# Designing a minibinder for a nitrogen fixation protein

A lone leucine sat among the mostly charged and polar residues of the site on the target, a nitrogen fixation protein from a Rhodocyclaceae bacterium. The binder was a helical miniprotein of 67 residues.

Target sequence: MTRVAIATQGFSQVSRHAGRAREWIVAELAGEGEAFSFVRITLAAEEILHLATEDKPHPLDGVELFVAGSAGEGFVRHMARRGAEVVLTGETDPQRVCELLSSARALPEPGFDPTRVLCRIRDLFSRH

Starting binder: SEEERFEQLWEEAEPVLRRMYREGDPDFAGLSDEEFGRVMDRLRERFREIFDTGEYQTAEEIYDYIN

In silico complex, binder last:
Amino acid sequence: MTRVAIATQGFSQVSRHAGRAREWIVAELAGEGEAFSFVRITLAAEEILHLATEDKPHPLDGVELFVAGSAGEGFVRHMARRGAEVVLTGETDPQRVCELLSSARALPEPGFDPTRVLCRIRDLFSRH
Amino acid sequence: SEEERFEQLWEEAEPVLRRMYREGDPDFAGLSDEEFGRVMDRLRERFREIFDTGEYQTAEEIYDYIN
Repeated sequence: MTRVAIATQGFSQVSRHAGRAREWIVAELAGEGEAFSFVRITLAAEEILHLATEDKPHPLDGVELFVAGSAGEGFVRHMARRGAEVVLTGETDPQRVCELLSSARALPEPGFDPTRVLCRIRDLFSRH
Repeated sequence: SEEERFEQLWEEAEPVLRRMYREGDPDFAGLSDEEFGRVMDRLRERFREIFDTGEYQTAEEIYDYIN
């Protein structure tokens, strides 16, 4: 069984902002063709992963794989420190993500947009 | 002083973080000004935690670590 968390907006679309996503679908994935289950978790605004600390229990503890439409390098490092991988995808339907993962099929690759927010933020942090 | 350096870095990061959350995210658009103030207070606390490690020199580095 692999515990996966999918960042969503309203549980209906895969989020492109995993670190501040509040609506998560957590799935336990078995082997190909096996049944699986979902749990919907809503984080409080102060519980988003951008604000999480390693010294406190978190609702997403134990997740082995995070799925989102985009993520920054800091988010990837943060999840790695929690023992988890991050996978980025262009798939927008969280149910489809679960189906593909449970059947060991590749997720669609992300589109061309995901890092532009980070690029703009870096531009605003110009040298001081 | 070290506190002055923290304040400088936070002053650089705060408006960027505020815009990103307040203007670009439906999950935060509905928060009251008071609730959003608490989110920004928590962001400042998180920013300080990472600053205090001594591992990062710029606001961008700390922001990248948080994200």

All structures and outcomes here came from computer prediction, and none was measured in an assay. Each candidate was made from, and compared with, the best design so far, called the baseline.

## Binder helices 1 and 3

With tyrosine 65 swapped to phenylalanine, the target was predicted to be engaged about as well as by the starting design, which remained the baseline. The swap removed a hydroxyl on helix 3. Neither design could be placed reliably on the target, leaving no contacts to compare.

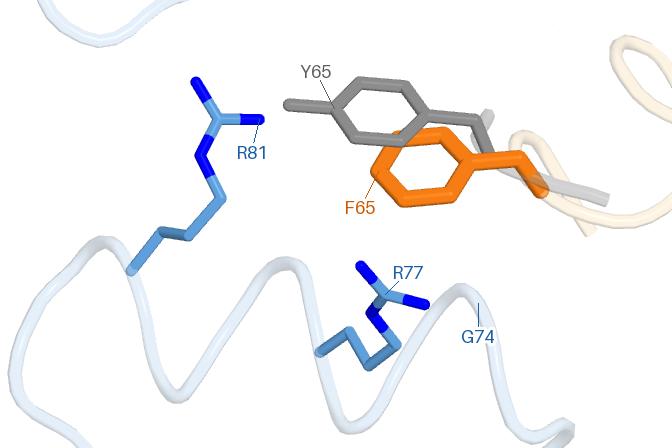
Tyrosine 65 to phenylalanine, with the old side chain in gray, the new one in orange, and target Gly74, Arg77 and Arg81 in blue. Each close-up shows one of several predicted models, with close polar atoms joined by dashes; the text follows the consensus of the predictions, so the two can differ.

The next candidate combined glutamate 11 to alanine with tyrosine 63 to isoleucine; predicted binding was greatly enhanced, and it became the baseline. The binder now had a defined pose, yet neither Ala11 on helix 1 nor Ile63 on helix 3 touched the target consistently. The contacts did not explain the gain, and neither swap could be credited alone.

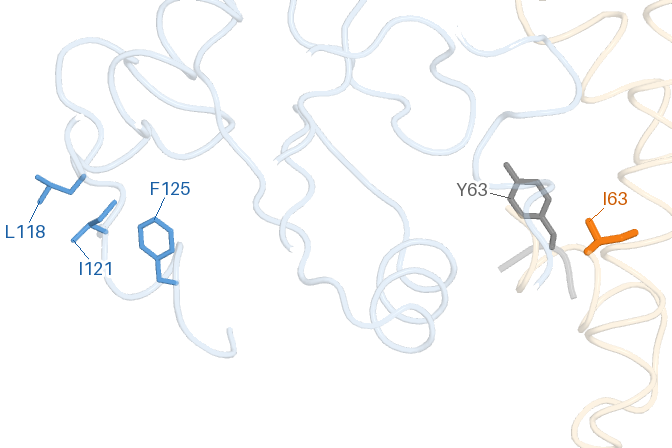
Tyrosine 63 to isoleucine, shown with target Leu118, Ile121 and Phe125.

## Helix 2 and the target stretch from Glu46 to Lys56

For arginine 38 to glutamine, the computed verdict was strongly unfavorable. Binder Arg38 had rested against target Glu46 and formed a salt bridge with it. The shorter, neutral glutamine left no dependable pose, suggesting that the charge pair helped anchor helix 2.

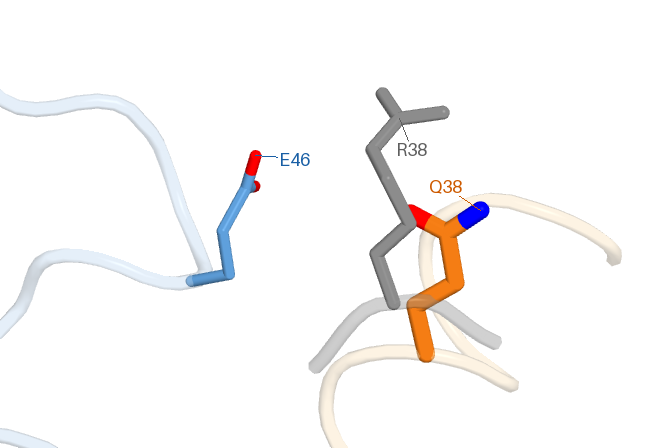
Arginine 38 to glutamine, shown with target Glu46.

Following arginine 42 to isoleucine and glutamate 45 to serine, the complex showed severely impaired predicted binding. Binder Arg42 had lain along target Glu46, Leu51 and Lys56 and hydrogen-bonded to the Leu51 backbone, while binder Glu45 had formed a salt bridge with Lys56. The candidate lacked a settled pose, and either swap could have been responsible.

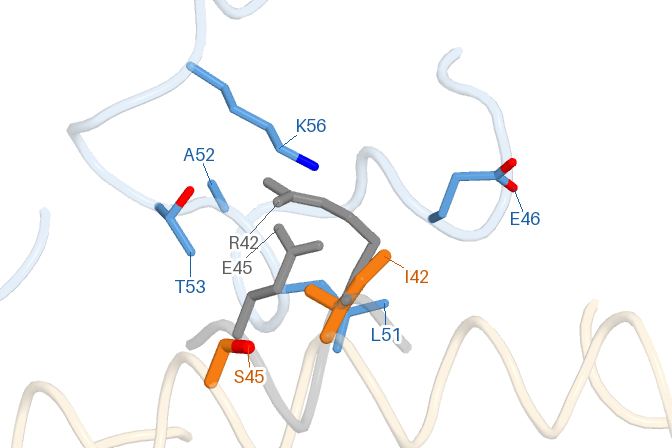
Arginine 42 to isoleucine and glutamate 45 to serine, with target Glu46, Leu51, Ala52, Thr53 and Lys56.

With glutamate 49 to leucine in place, the modelled target was engaged far worse than by the baseline. Binder Glu49 had leaned on target Thr53 and hydrogen-bonded to the backbone of Glu54, despite the negative charges of Glu54 and Asp55. Leucine removed the like charge but could not make that bond, which may be why the pose became uncertain.

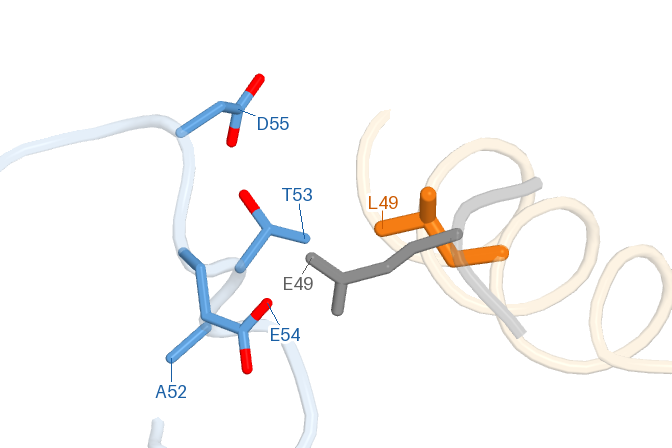
Glutamate 49 to leucine, with target Ala52, Thr53, Glu54 and Asp55.

Another candidate changed glutamate 49 to lysine; predicted binding was sharply diminished. A positive charge might seem suited to the acidic target loop, but no reliable pose emerged. Lysine's side chain cannot accept a hydrogen bond from a backbone amide, a plausible reason for the loss.

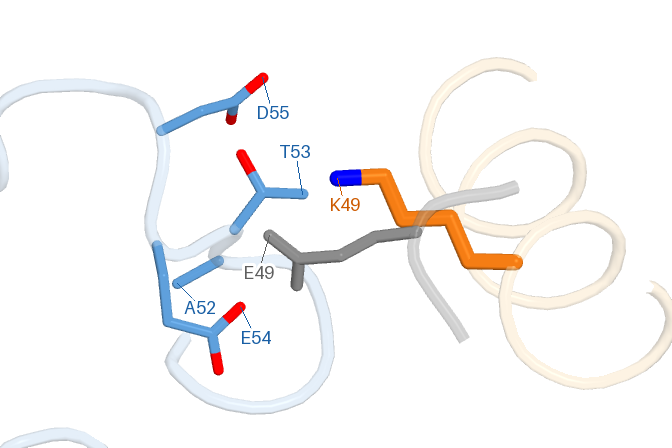
Glutamate 49 to lysine, with target Ala52, Thr53, Glu54 and Asp55.

## Target Arg77 and the Thr53 loop

For tyrosine 65 to glutamate, the predicted verdict was strongly favorable, and the swap joined the baseline. Binder Tyr65 had lain against target Arg77, whereas Glu65 formed a salt bridge with it. Charge pairing probably suited this arginine better than an aromatic ring did, although binder Asp25 lost its packing against target Arg20.

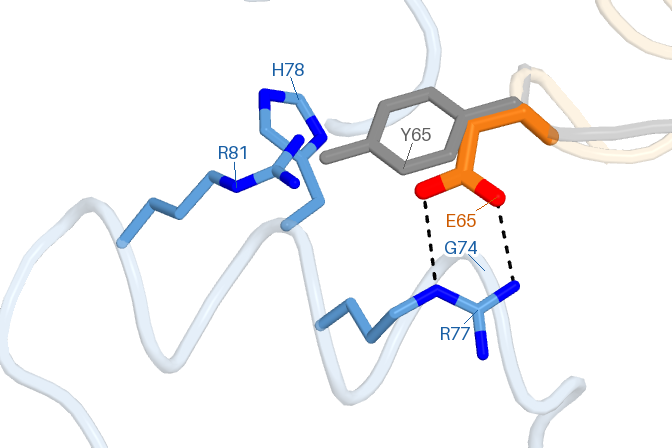
Tyrosine 65 to glutamate, with target Gly74, Arg77, His78 and Arg81.

Following glutamate 49 to aspartate, computed binding was heavily impaired. Asp49 kept the charge and the contact with target Thr53 but lost the hydrogen bond to the Glu54 backbone, probably because it was one carbon shorter. A new bond from binder Arg46 to the backbone of target His50 did not compensate.

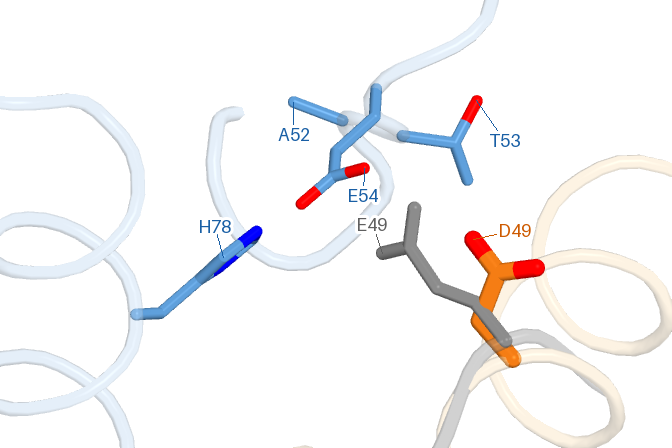
Glutamate 49 to aspartate, with target Ala52, Thr53, Glu54 and His78.

## The binder's N-terminus and the Arg20–His50 patch

With glutamate 2 swapped to arginine, the target was expected to be engaged about as well as by the baseline, which stayed unchanged. Neither side chain at this helix 1 position made lasting contact with the target.

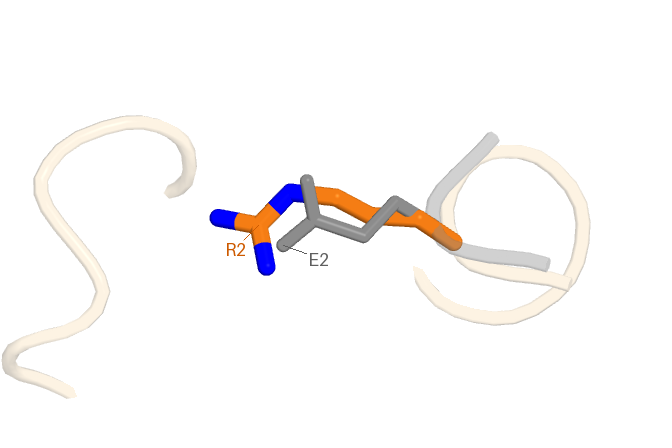
Glutamate 2 to arginine, with no target residue near enough to draw.

One candidate paired aspartate 25 to arginine with isoleucine 66 to valine; predicted binding was roughly preserved, and the baseline stood. Binder Arg25 lay against target Arg20, replacing a salt bridge with neighboring like charges. Val66 only grazed target His50, to which the Ile66 backbone had been hydrogen-bonded. Binder Tyr21 also lost its hydrogen bond to His50, and target Lys56 lost its packing with binder Arg42 and its salt bridge with binder Glu45. The contacts did not explain why these losses cost so little.

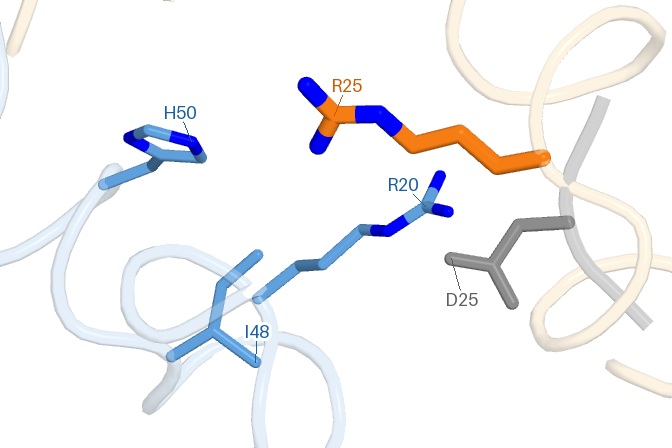
Aspartate 25 to arginine, with target Arg20, Ile48 and His50.

## Helix 2 against target Leu51 and Thr53

For glutamate 49 to lysine, now on the baseline carrying Glu65, the computed verdict was strongly unfavorable. Lys49 still touched target Thr53 but lacked the bond to the Glu54 backbone. Binder Arg42 lost its packing with target Glu46 and its hydrogen bond to Thr53, and binder Arg46 came away from target Leu51. New hydrogen bonds from binder Arg46 and Asn67 to target His50 did not offset this.

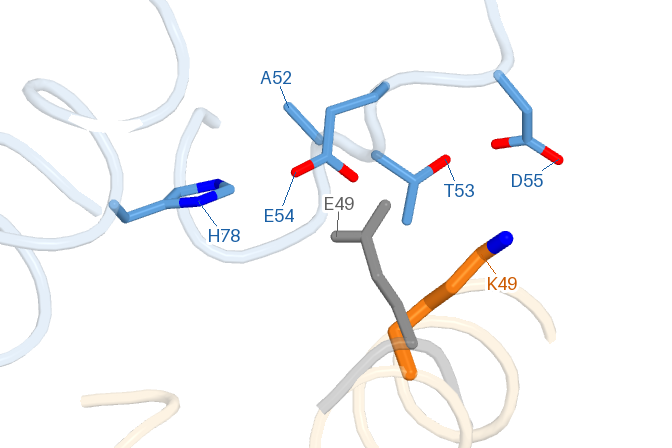
Glutamate 49 to lysine, with target Ala52, Thr53, Glu54, Asp55 and His78.

Following arginine 42 to phenylalanine, the complex showed greatly impaired predicted binding. Binder Arg42 had hydrogen-bonded to target Thr53 and the Leu51 backbone, despite the nearby positive charge of Lys56. Phenylalanine gave no trustworthy pose. Like the earlier isoleucine, it offered bulk without a side-chain donor, so those bonds probably mattered.

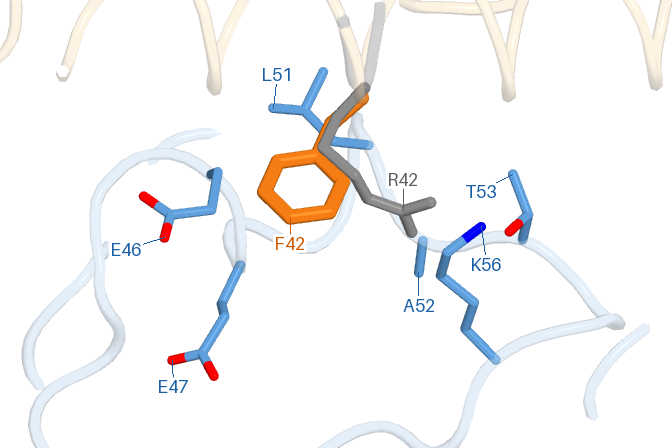
Arginine 42 to phenylalanine, overlaid on the earlier pose, with target Glu46, Glu47, Leu51, Ala52, Thr53 and Lys56.

## Target Arg20 and Glu46

With aspartate 25 to isoleucine in place, the target was predicted to be engaged better than by the baseline, and the swap was carried forward. This binder loop residue traded its salt bridge with target Arg20 for packing against it, while binder Tyr21 lost its hydrogen bond to target His50. Isoleucine may have suited the hydrocarbon part of Arg20, offering contact without the like charge that Arg25 had brought.

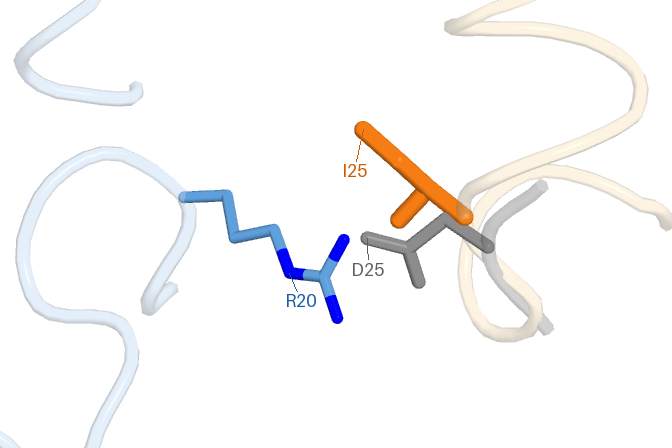
Aspartate 25 to isoleucine, shown with target Arg20.

The next candidate changed arginine 38 to tyrosine; modelled binding was greatly diminished. The binder could no longer be positioned with confidence. Tyrosine, like glutamine, could not form a salt bridge with target Glu46, which suggested that size was no substitute for positive charge.

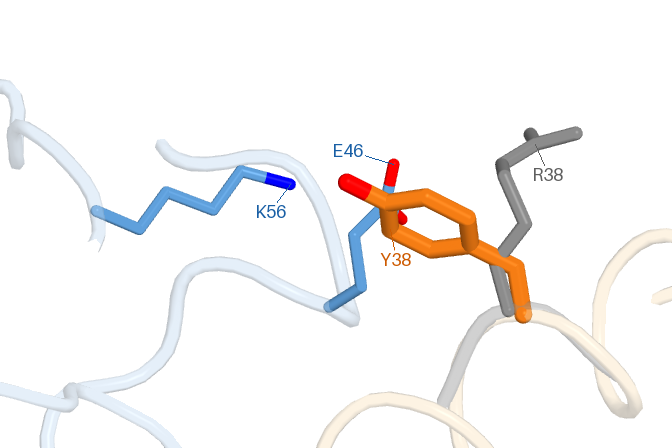
Arginine 38 to tyrosine, overlaid on the earlier pose, with target Glu46 and Lys56.

## The binder loop facing target Arg77 and Arg81

For glutamate 55 to glutamine, the predicted verdict was neutral, and the swap was not kept. Binder Glu55 had formed a salt bridge with target Arg81, whereas Gln55 made no persistent contact. That pair apparently contributed little, as is common for salt bridges exposed to water.

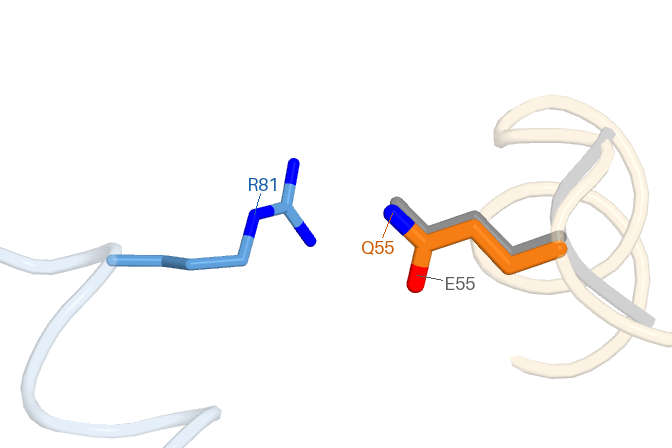
Glutamate 55 to glutamine, shown with target Arg81.

Following tyrosine 56 to arginine, computed binding was essentially unchanged, and the baseline was retained. Binder Tyr56 had only brushed target Arg77, and Arg56 put a like charge near it. Binder Arg42 lost its hydrogen bond to target Thr53, while binder Glu45 no longer sat close to the similarly charged target Asp55. These effects may have been small or may have cancelled.

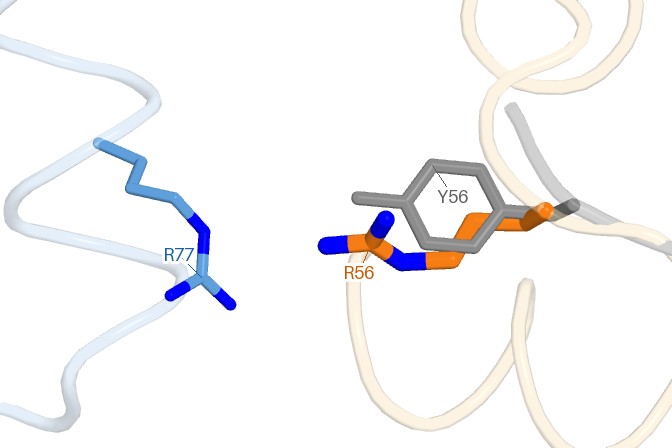
Tyrosine 56 to arginine, with the old binder overlaid on the new pose beside target Arg77.

## The whole interface

The best design carried glutamate 11 to alanine, tyrosine 63 to isoleucine, tyrosine 65 to glutamate and aspartate 25 to isoleucine. It had a confidently modelled interface and far better predicted binding than the start.

Final binder: SEEERFEQLWAEAEPVLRRMYREGIPDFAGLSDEEFGRVMDRLRERFREIFDTGEYQTAEEIIDEIN

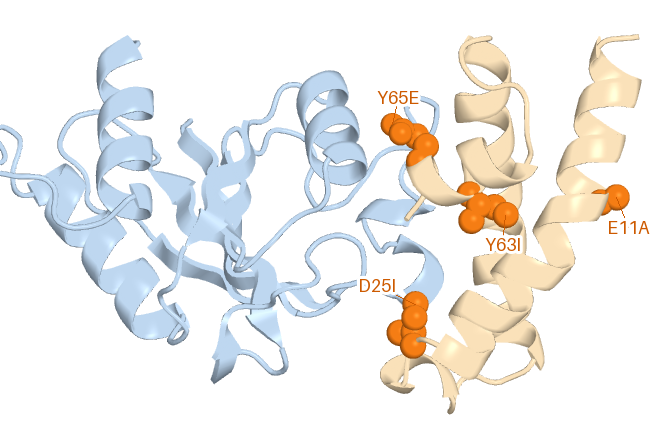
The final complex, with the target in pale blue, the binder in pale orange, and side chains that differ from the start as orange spheres.

The predictions favored long, charged side chains on binder helix 2: Arg38 to pair with target Glu46, Arg42 to hydrogen-bond to the Leu51 backbone, and Glu49 to reach the Glu54 backbone. They also favored glutamate at binder position 65, opposite target Arg77, and isoleucine at 25, against target Arg20. Binder Phe28, Leu31, Val39 and Leu43 covered the nonpolar target residues Ala45, Ile48 and Leu51, but were never varied. Ala11 and Ile63 were favored as a pair for unexplained reasons, and positions 2, 55 and 56 tolerated the swaps tried.

The predictions argued against neutralizing position 38, putting a hydrophobic residue at 42, or shortening, neutralizing or reversing the charge of Glu49. A nearby like charge was a poor reason to replace a side chain that hydrogen-bonded to this target's backbone.